The target surface that this binder covers is formed mainly by two helical stretches and their neighbouring loops, with hydrophobic side chains bordered by serines and acidic residues. It belongs to a response regulator receiver domain-containing protein from Bradyrhizobium, and its partner is a 68-residue minibinder. Every structure and binding change here comes from a computational model judging predicted interfaces, and none is measured.

Target sequence: MAIDRAPKFIGRPAFSPLRFGDLRTSQGLSPVTIPFIAVVDDDEALCSSLVDLMRSIGYRAEPFASAEAFLVSPNRFGLHCIIADIHMPGMGGLNLLRALHEQGIVTPVVLITALTDKHLDEEAASRGALCLLRKPFEISSLLDHIDRSLRQ

Starting binder: SARTILEILRRVFRRFEDGAKRRAAARGETARVYLLGVAREELPNGVRLYLNLRADGDPEVVLRLDIQ

Computed backbone of the complex, before any changes:
Amino acid sequence: MAIDRAPKFIGRPAFSPLRFGDLRTSQGLSPVTIPFIAVVDDDEALCSSLVDLMRSIGYRAEPFASAEAFLVSPNRFGLHCIIADIHMPGMGGLNLLRALHEQGIVTPVVLITALTDKHLDEEAASRGALCLLRKPFEISSLLDHIDRSLRQ
Amino acid sequence: SARTILEILRRVFRRFEDGAKRRAAARGETARVYLLGVAREELPNGVRLYLNLRADGDPEVVLRLDIQ
């Protein structure tokens, strides 16, 4: 797993995502739309690290510990990209993709997985995922796919 | 801009990952890279990012990037 550990503080400064505020200001409206990314993964350390990375770039990002929590959130709308793990307790990422389609949500989805089953690539594509990244994935590859999803 | 930051980060992670893979290959191994933490600090003329990284077989590091 390339990203599967809790953040570790080394020296200063303190790592606190809440101290680096939302780029959305008290002005209410930005002349530039800020990309909004959802991360859906029950691995809290990975989910937190990916959200922190997106926010450090200047995007909005929100974590969800389960597909079920994501599907009832008002934040499931207006997203520019969704990063979702295939294997989660309860609903997995492939079933999440189907549920999003049933709700008319066409946001690009990047699936991630530790599973090695070769049929997952075809299944992910047939369900309309933007791509499937196998753990341990390169962070540079994830960023490349996110950049491409935002260009559409 | 966020796009500029994304492009810089992609190159930084790629360089780190490629270095880790080369060092691991010299040991007959593969390497995983872990992102342990990220912080952002606004500067008057840009942004400062702190990346806490570790690769298998290597000590943990914090990279500081000042982006204009």

Each variant is made from the best design so far, which we call the baseline, and compared with it.

## L49G

Does L49G leave the binder holding the target better or worse than the baseline? Far worse, the prediction says. L49, on the binder's second strand, rests against target S56, and with glycine there the model finds no reliable placement for the binder. Glycine removes the side chain and loosens the backbone, so both the contact and the strand probably suffer. We keep leucine.

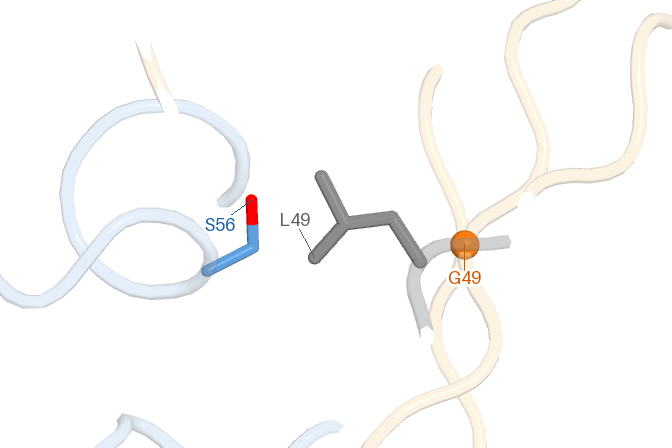
L49G beside target S56, with the old side chain gray, the new residue orange and the target blue. These views use one predicted model apiece and draw its polar contacts as dashes; the text counts only contacts that most of the models share.

## R54L

What is your verdict on R54L: a help, a hindrance or neither? Neither, really, for predicted binding. The binder shifts, but this second-strand position makes no lasting contact with the target as arginine or leucine, so removing its charge breaks no steady interaction there. The baseline stands.

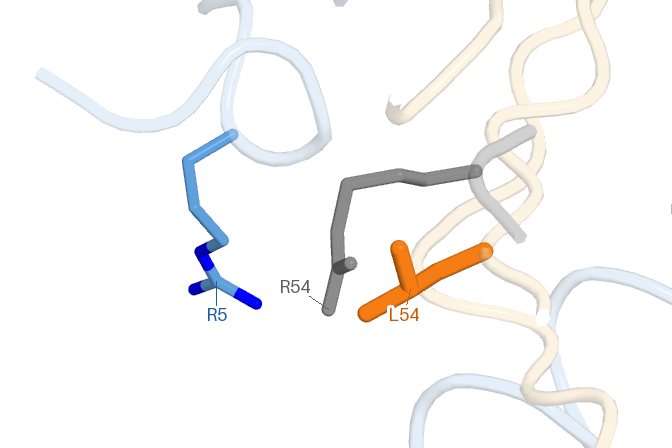
R54L, with target R5 shown.

## V38A

Where would you sort V38A: stronger binder, weaker binder or no change? Stronger, as modelled. V38, on the binder's first strand, lies against target D52 and L53, and alanine touches the same residues from a shifted pose. The contacts alone do not explain the gain, though a methyl group may let the strand settle more comfortably than branched valine does. V38A joins the baseline.

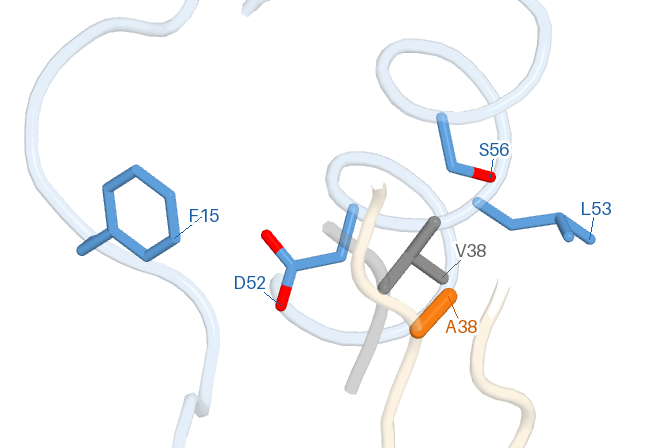
V38A among target F15, D52, L53 and S56.

## L49Y

Is binding better or worse with L49Y? It is predicted to be far worse. Tyrosine keeps leucine's contact with target S56 and adds a hydrogen bond to that residue's backbone, while the binder moves and its R10 gains contact with target L143. The large ring may fit poorly where leucine sits well, and added contacts need not mean a better interface. Leucine stays.

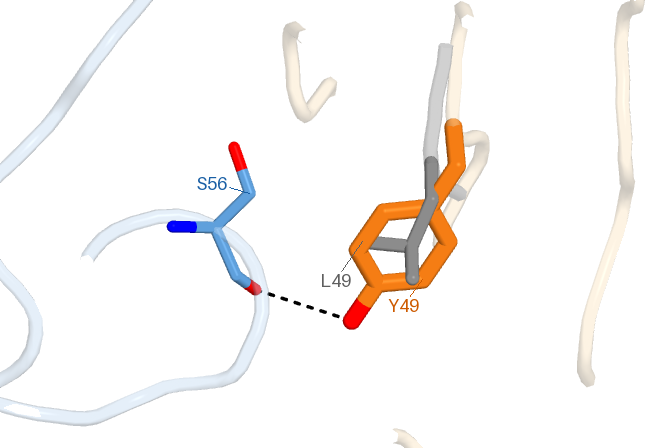
L49Y beside target S56.

## E60P

Would you call E60P a help or a hindrance? Neither, by the computation. Position 60 lies in a binder loop and has no steady hold on the target before or after, although the pose changes. Proline restricts the backbone, which this loop seems to tolerate without benefit, so we keep glutamate.

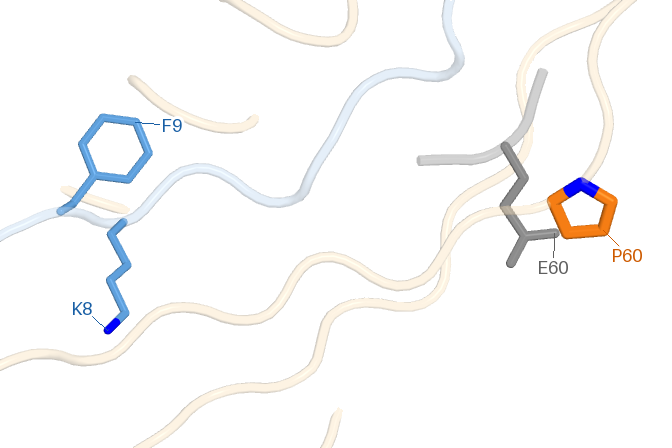
E60P, with target K8 and F9 shown.

## E60Q

Which bin takes E60Q: stronger, weaker or unchanged? Predicted binding is about unchanged. Glutamine keeps roughly the shape of glutamate while dropping the negative charge. Neither residue engages the target consistently, which suggests that charge at this loop position matters little. The mutation is set aside.

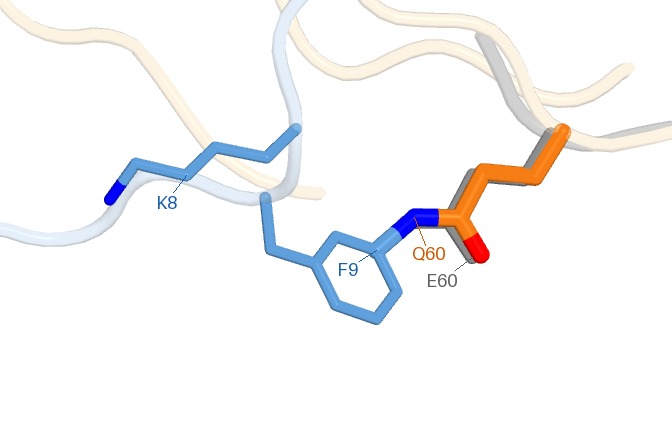
E60Q, with target K8 and F9 shown.

## R32A

Tell me, does R32A bind better or worse than the baseline? Better, in the prediction. R32 sits in a binder loop against target P136, and alanine preserves that contact. Proline offers a small nonpolar surface and no charge to pair with, so a methyl group may supply what is useful without the cost of confining a long, charged side chain. We carry R32A forward, making the baseline V38A+R32A.

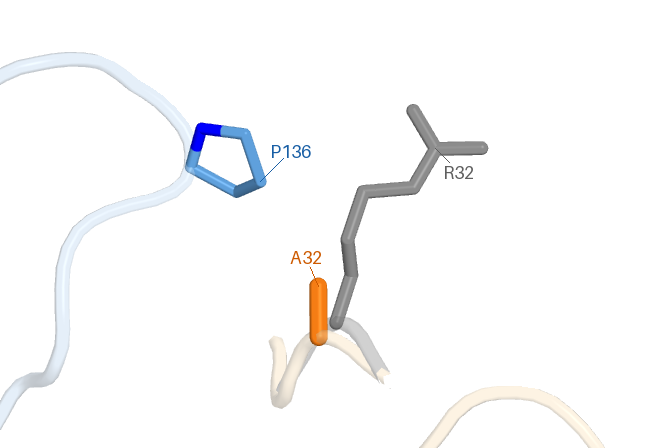
R32A beside target P136, with the old binder laid onto the new pose.

## I5L

Does I5L help binding, hinder it or do neither? Neither, as far as the model can tell. Both isomers touch target I57 from the binder's helix. As the pose adjusts, binder L9 meets target L53, binder V62 forms a backbone hydrogen bond with target A6, and binder R23 approaches the like charge of target R5. Meanwhile, target I57 loses its contact with binder A2 and its backbone hydrogen bond with binder R40. These changes may cancel, and isoleucine stays.

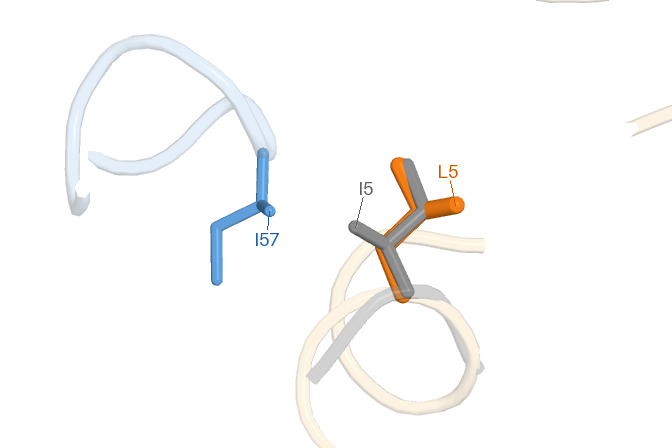
I5L beside target I57, with the old binder laid onto the new pose.

## Q68H

Does Q68H make a stronger binder, a weaker one or much the same? Much the same is expected. This is the binder's C-terminal residue, and despite a shift in pose, neither the amide nor the imidazole ring finds a stable partner on the target. We keep glutamine.

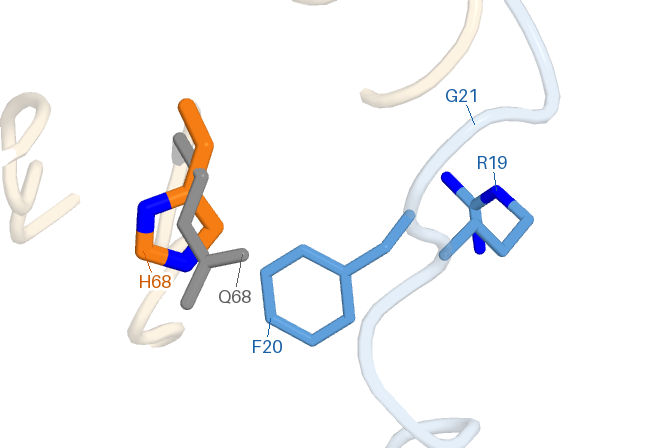
Q68H, with target R19, F20 and G21 shown.

## R15Y

Better or worse with R15Y? Neither; computed binding looks about equal. Position 15 is on the binder's helix, but neither arginine nor tyrosine keeps in contact with the target, even though the binder moves. An aromatic ring presumably adds little without a surface to lie against. Arginine remains.

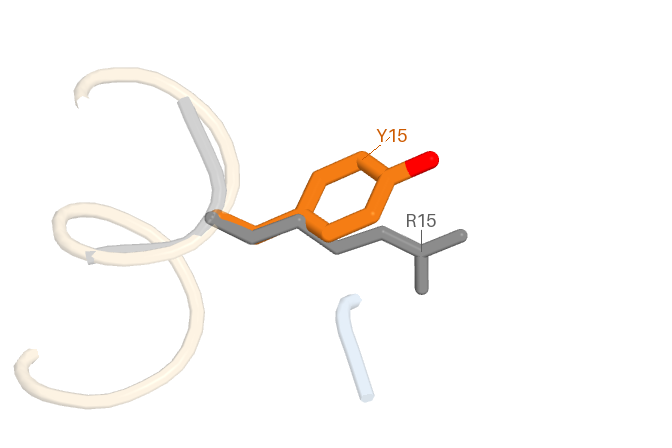
R15Y, with the old binder laid onto the new pose and no target residue close enough to draw.

## R10K

How do you judge R10K: help, hindrance or neither? Neither, in the model. From the binder's helix, R10 lies against target D144 and forms salt bridges with D144 and D147. Lysine keeps these and also touches target L143. The shifted pose brings binder V62 to target F9 and binder L63 to target R5, but puts binder E7 near the like charge of target D147. Either positive side chain seems to suit this acidic patch, and the baseline keeps arginine.

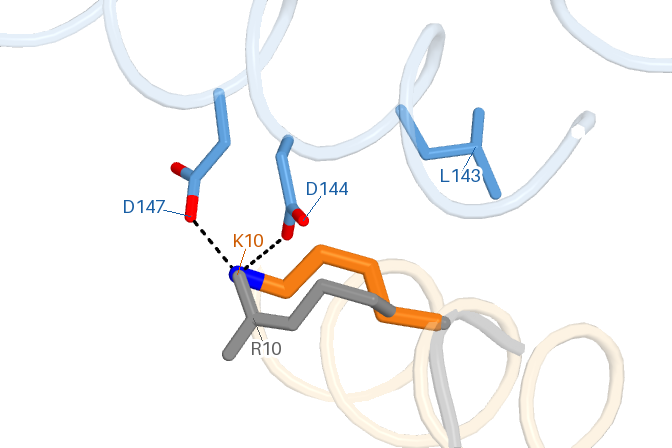
R10K with target L143, D144 and D147, the old binder laid onto the new pose.

## A2P

Where does A2P belong: stronger, weaker or no change? No real change is predicted. A2, at the start of the binder's helix, touches target I57 and Y59, and proline adds target G58 as the pose shifts. Proline is often tolerated in a helix's first turn, which may be why it does no evident harm. It is not carried forward.

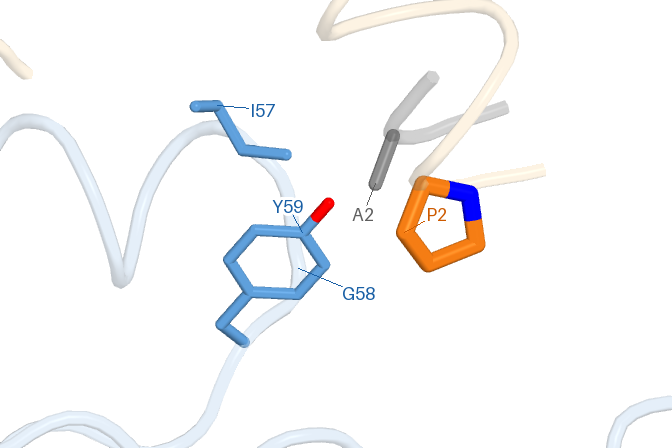
A2P beside target I57, G58 and Y59.

## L35F

Does L35F leave binding better or worse? Far worse, by prediction. L35, on the binder's first strand, nestles against target S49, L53 and I139, and its backbone hydrogen-bonds to S49. Phenylalanine still touches S49 and I139 and reaches target L46, L50 and F137, making a backbone hydrogen bond with F137, but it gives up L53 and the bond to S49.

The effects spread as the binder moves. Binder R10 gains contact with target D147, binder Y34 meets target P136, and the backbone of binder A38 bonds to target S49. However, binder F13 loses target L53, and binder E17 loses its hydrogen bonds to the backbone of target I139 and S140. The ring probably finds room at the expense of more valuable interactions. We keep leucine.

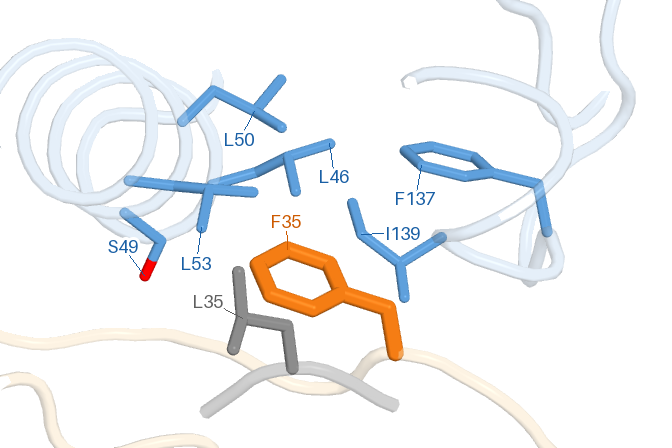
L35F among target L46, S49, L50, L53, F137 and I139.

## Q68N

Is Q68N a help, a hindrance or neither? Neither, for modelled binding. Asparagine shortens the binder's terminal side chain by one carbon. The pose changes, but neither amide holds on to the target, and the baseline stays as it is.

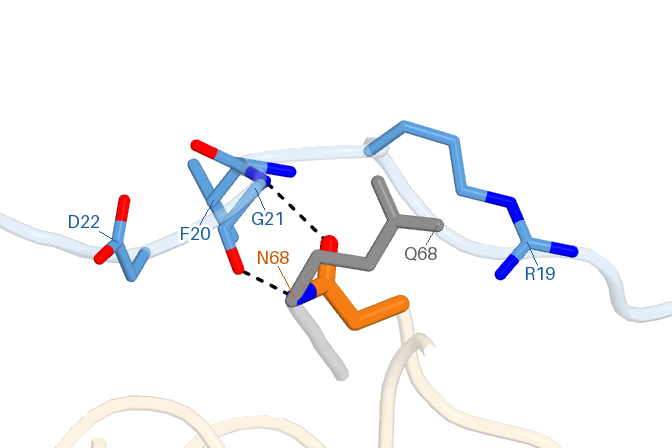
Q68N, with target R19, F20, G21 and D22 shown.

## L49P

Would you file L49P under stronger, weaker or unchanged? Much weaker, as computed. Proline still touches target S56, as leucine does, but the binder shifts, its L35 loses target I139, and its E7 nears the like charge of target D147. Proline lacks the backbone hydrogen used in strand pairing, so it may distort the sheet as well as losing leucine's fit. The mutation is dropped.

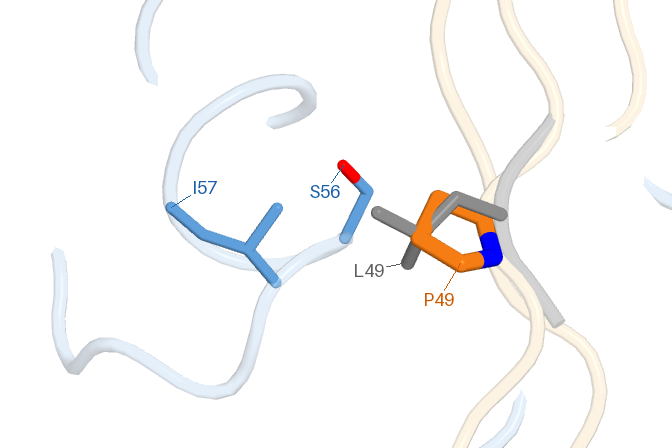
L49P with target S56 and I57, the old binder laid onto the new pose.

## R15A

Is the binder better or worse off with R15A? Neither; predicted binding is about level. Alanine suits a helix, but like arginine it has no consistent target partner here. The long side chain appears dispensable for the interface, yet removing it gains nothing, so it stays.

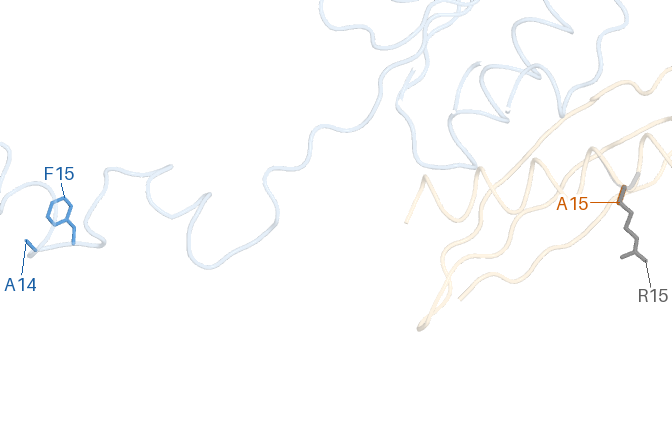
R15A, with target A14 and F15 shown.

## E60P on V38A+R32A

What is your verdict on E60P now that the baseline includes R32A? The model finds neither help nor hindrance. In this baseline, E60 in the binder's loop only grazes target I10, and proline, in a shifted pose, has no lasting contact. So faint a touch seems to be worth little, and we keep glutamate.

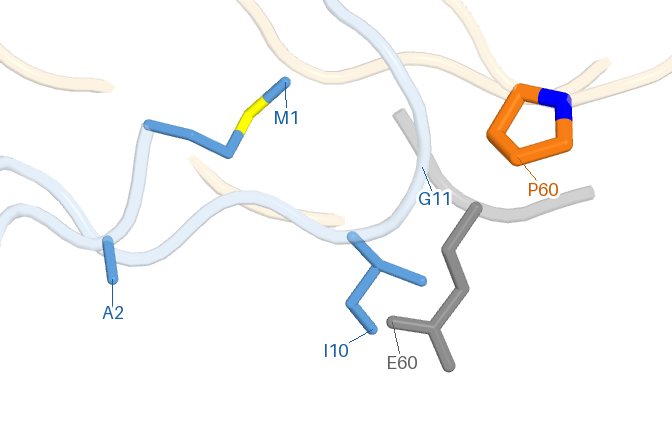
E60P, with target M1, A2, I10 and G11 shown.

## Q68S

Stronger, weaker or no change for Q68S? Essentially no change in predicted binding. The binder moves, but serine's small hydroxyl finds no more of a partner than glutamine's amide does. As with histidine and asparagine, the terminal side chain seems to lie outside the working interface, and the baseline holds.

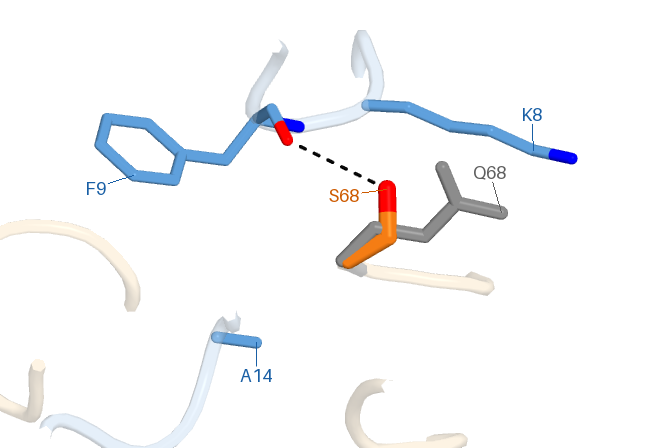
Q68S with target K8, F9 and A14, the old binder laid onto the new pose.

## What the target wants

The best design overall is V38A+R32A. It is predicted to bind far better than the start, and its interface is modelled with confidence.

Final binder: SARTILEILRRVFRRFEDGAKRRAAARGETAAVYLLGAAREELPNGVRLYLNLRADGDPEVVLRLDIQ

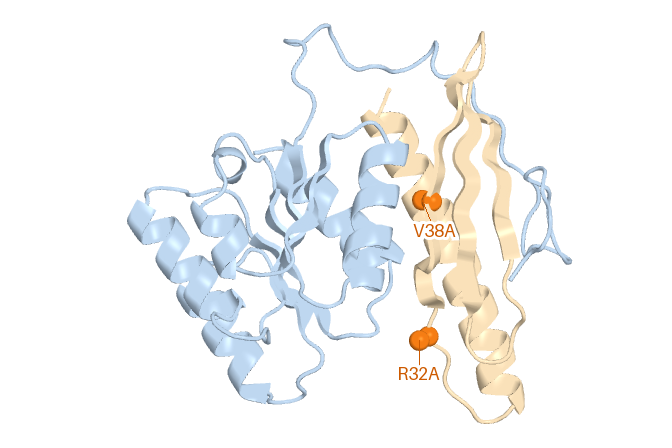
The final complex, with the target pale blue, the binder pale orange and the side chains changed by V38A+R32A as orange spheres.

The predictions favor a binder whose helix lays nonpolar side chains on the target's hydrophobic surface. Binder A2, I5, L6 and L9 gather around target I57, while binder F13 covers target L53, I139, S140 and L143. Polar partners surround them: binder R10 pairs with target D144 and D147, binder R14 with D144, and binder K21 with target E138. Binder E17 hydrogen-bonds to the backbone of target I139 and S140, and binder R40 to that of target S56 and I57. Among these binder positions, proline at 2, leucine at 5 and lysine at 10 do about as well as the originals; the other roles are read from the modelled structure alone.

Along the binder's strands and the adjoining loop, the predictions favor a close match in size: alanine at 32 against target P136, alanine at 38 against target D52 and L53, leucine at 35 against target S49, L53 and I139, and leucine at 49 against target S56. They are indifferent to the mutations tried at binder positions 15, 54, 60 and 68, which have no firm target contact. They strongly disfavor replacing those leucines with phenylalanine at 35 or with glycine, tyrosine or proline at 49, even when the replacement makes new contacts.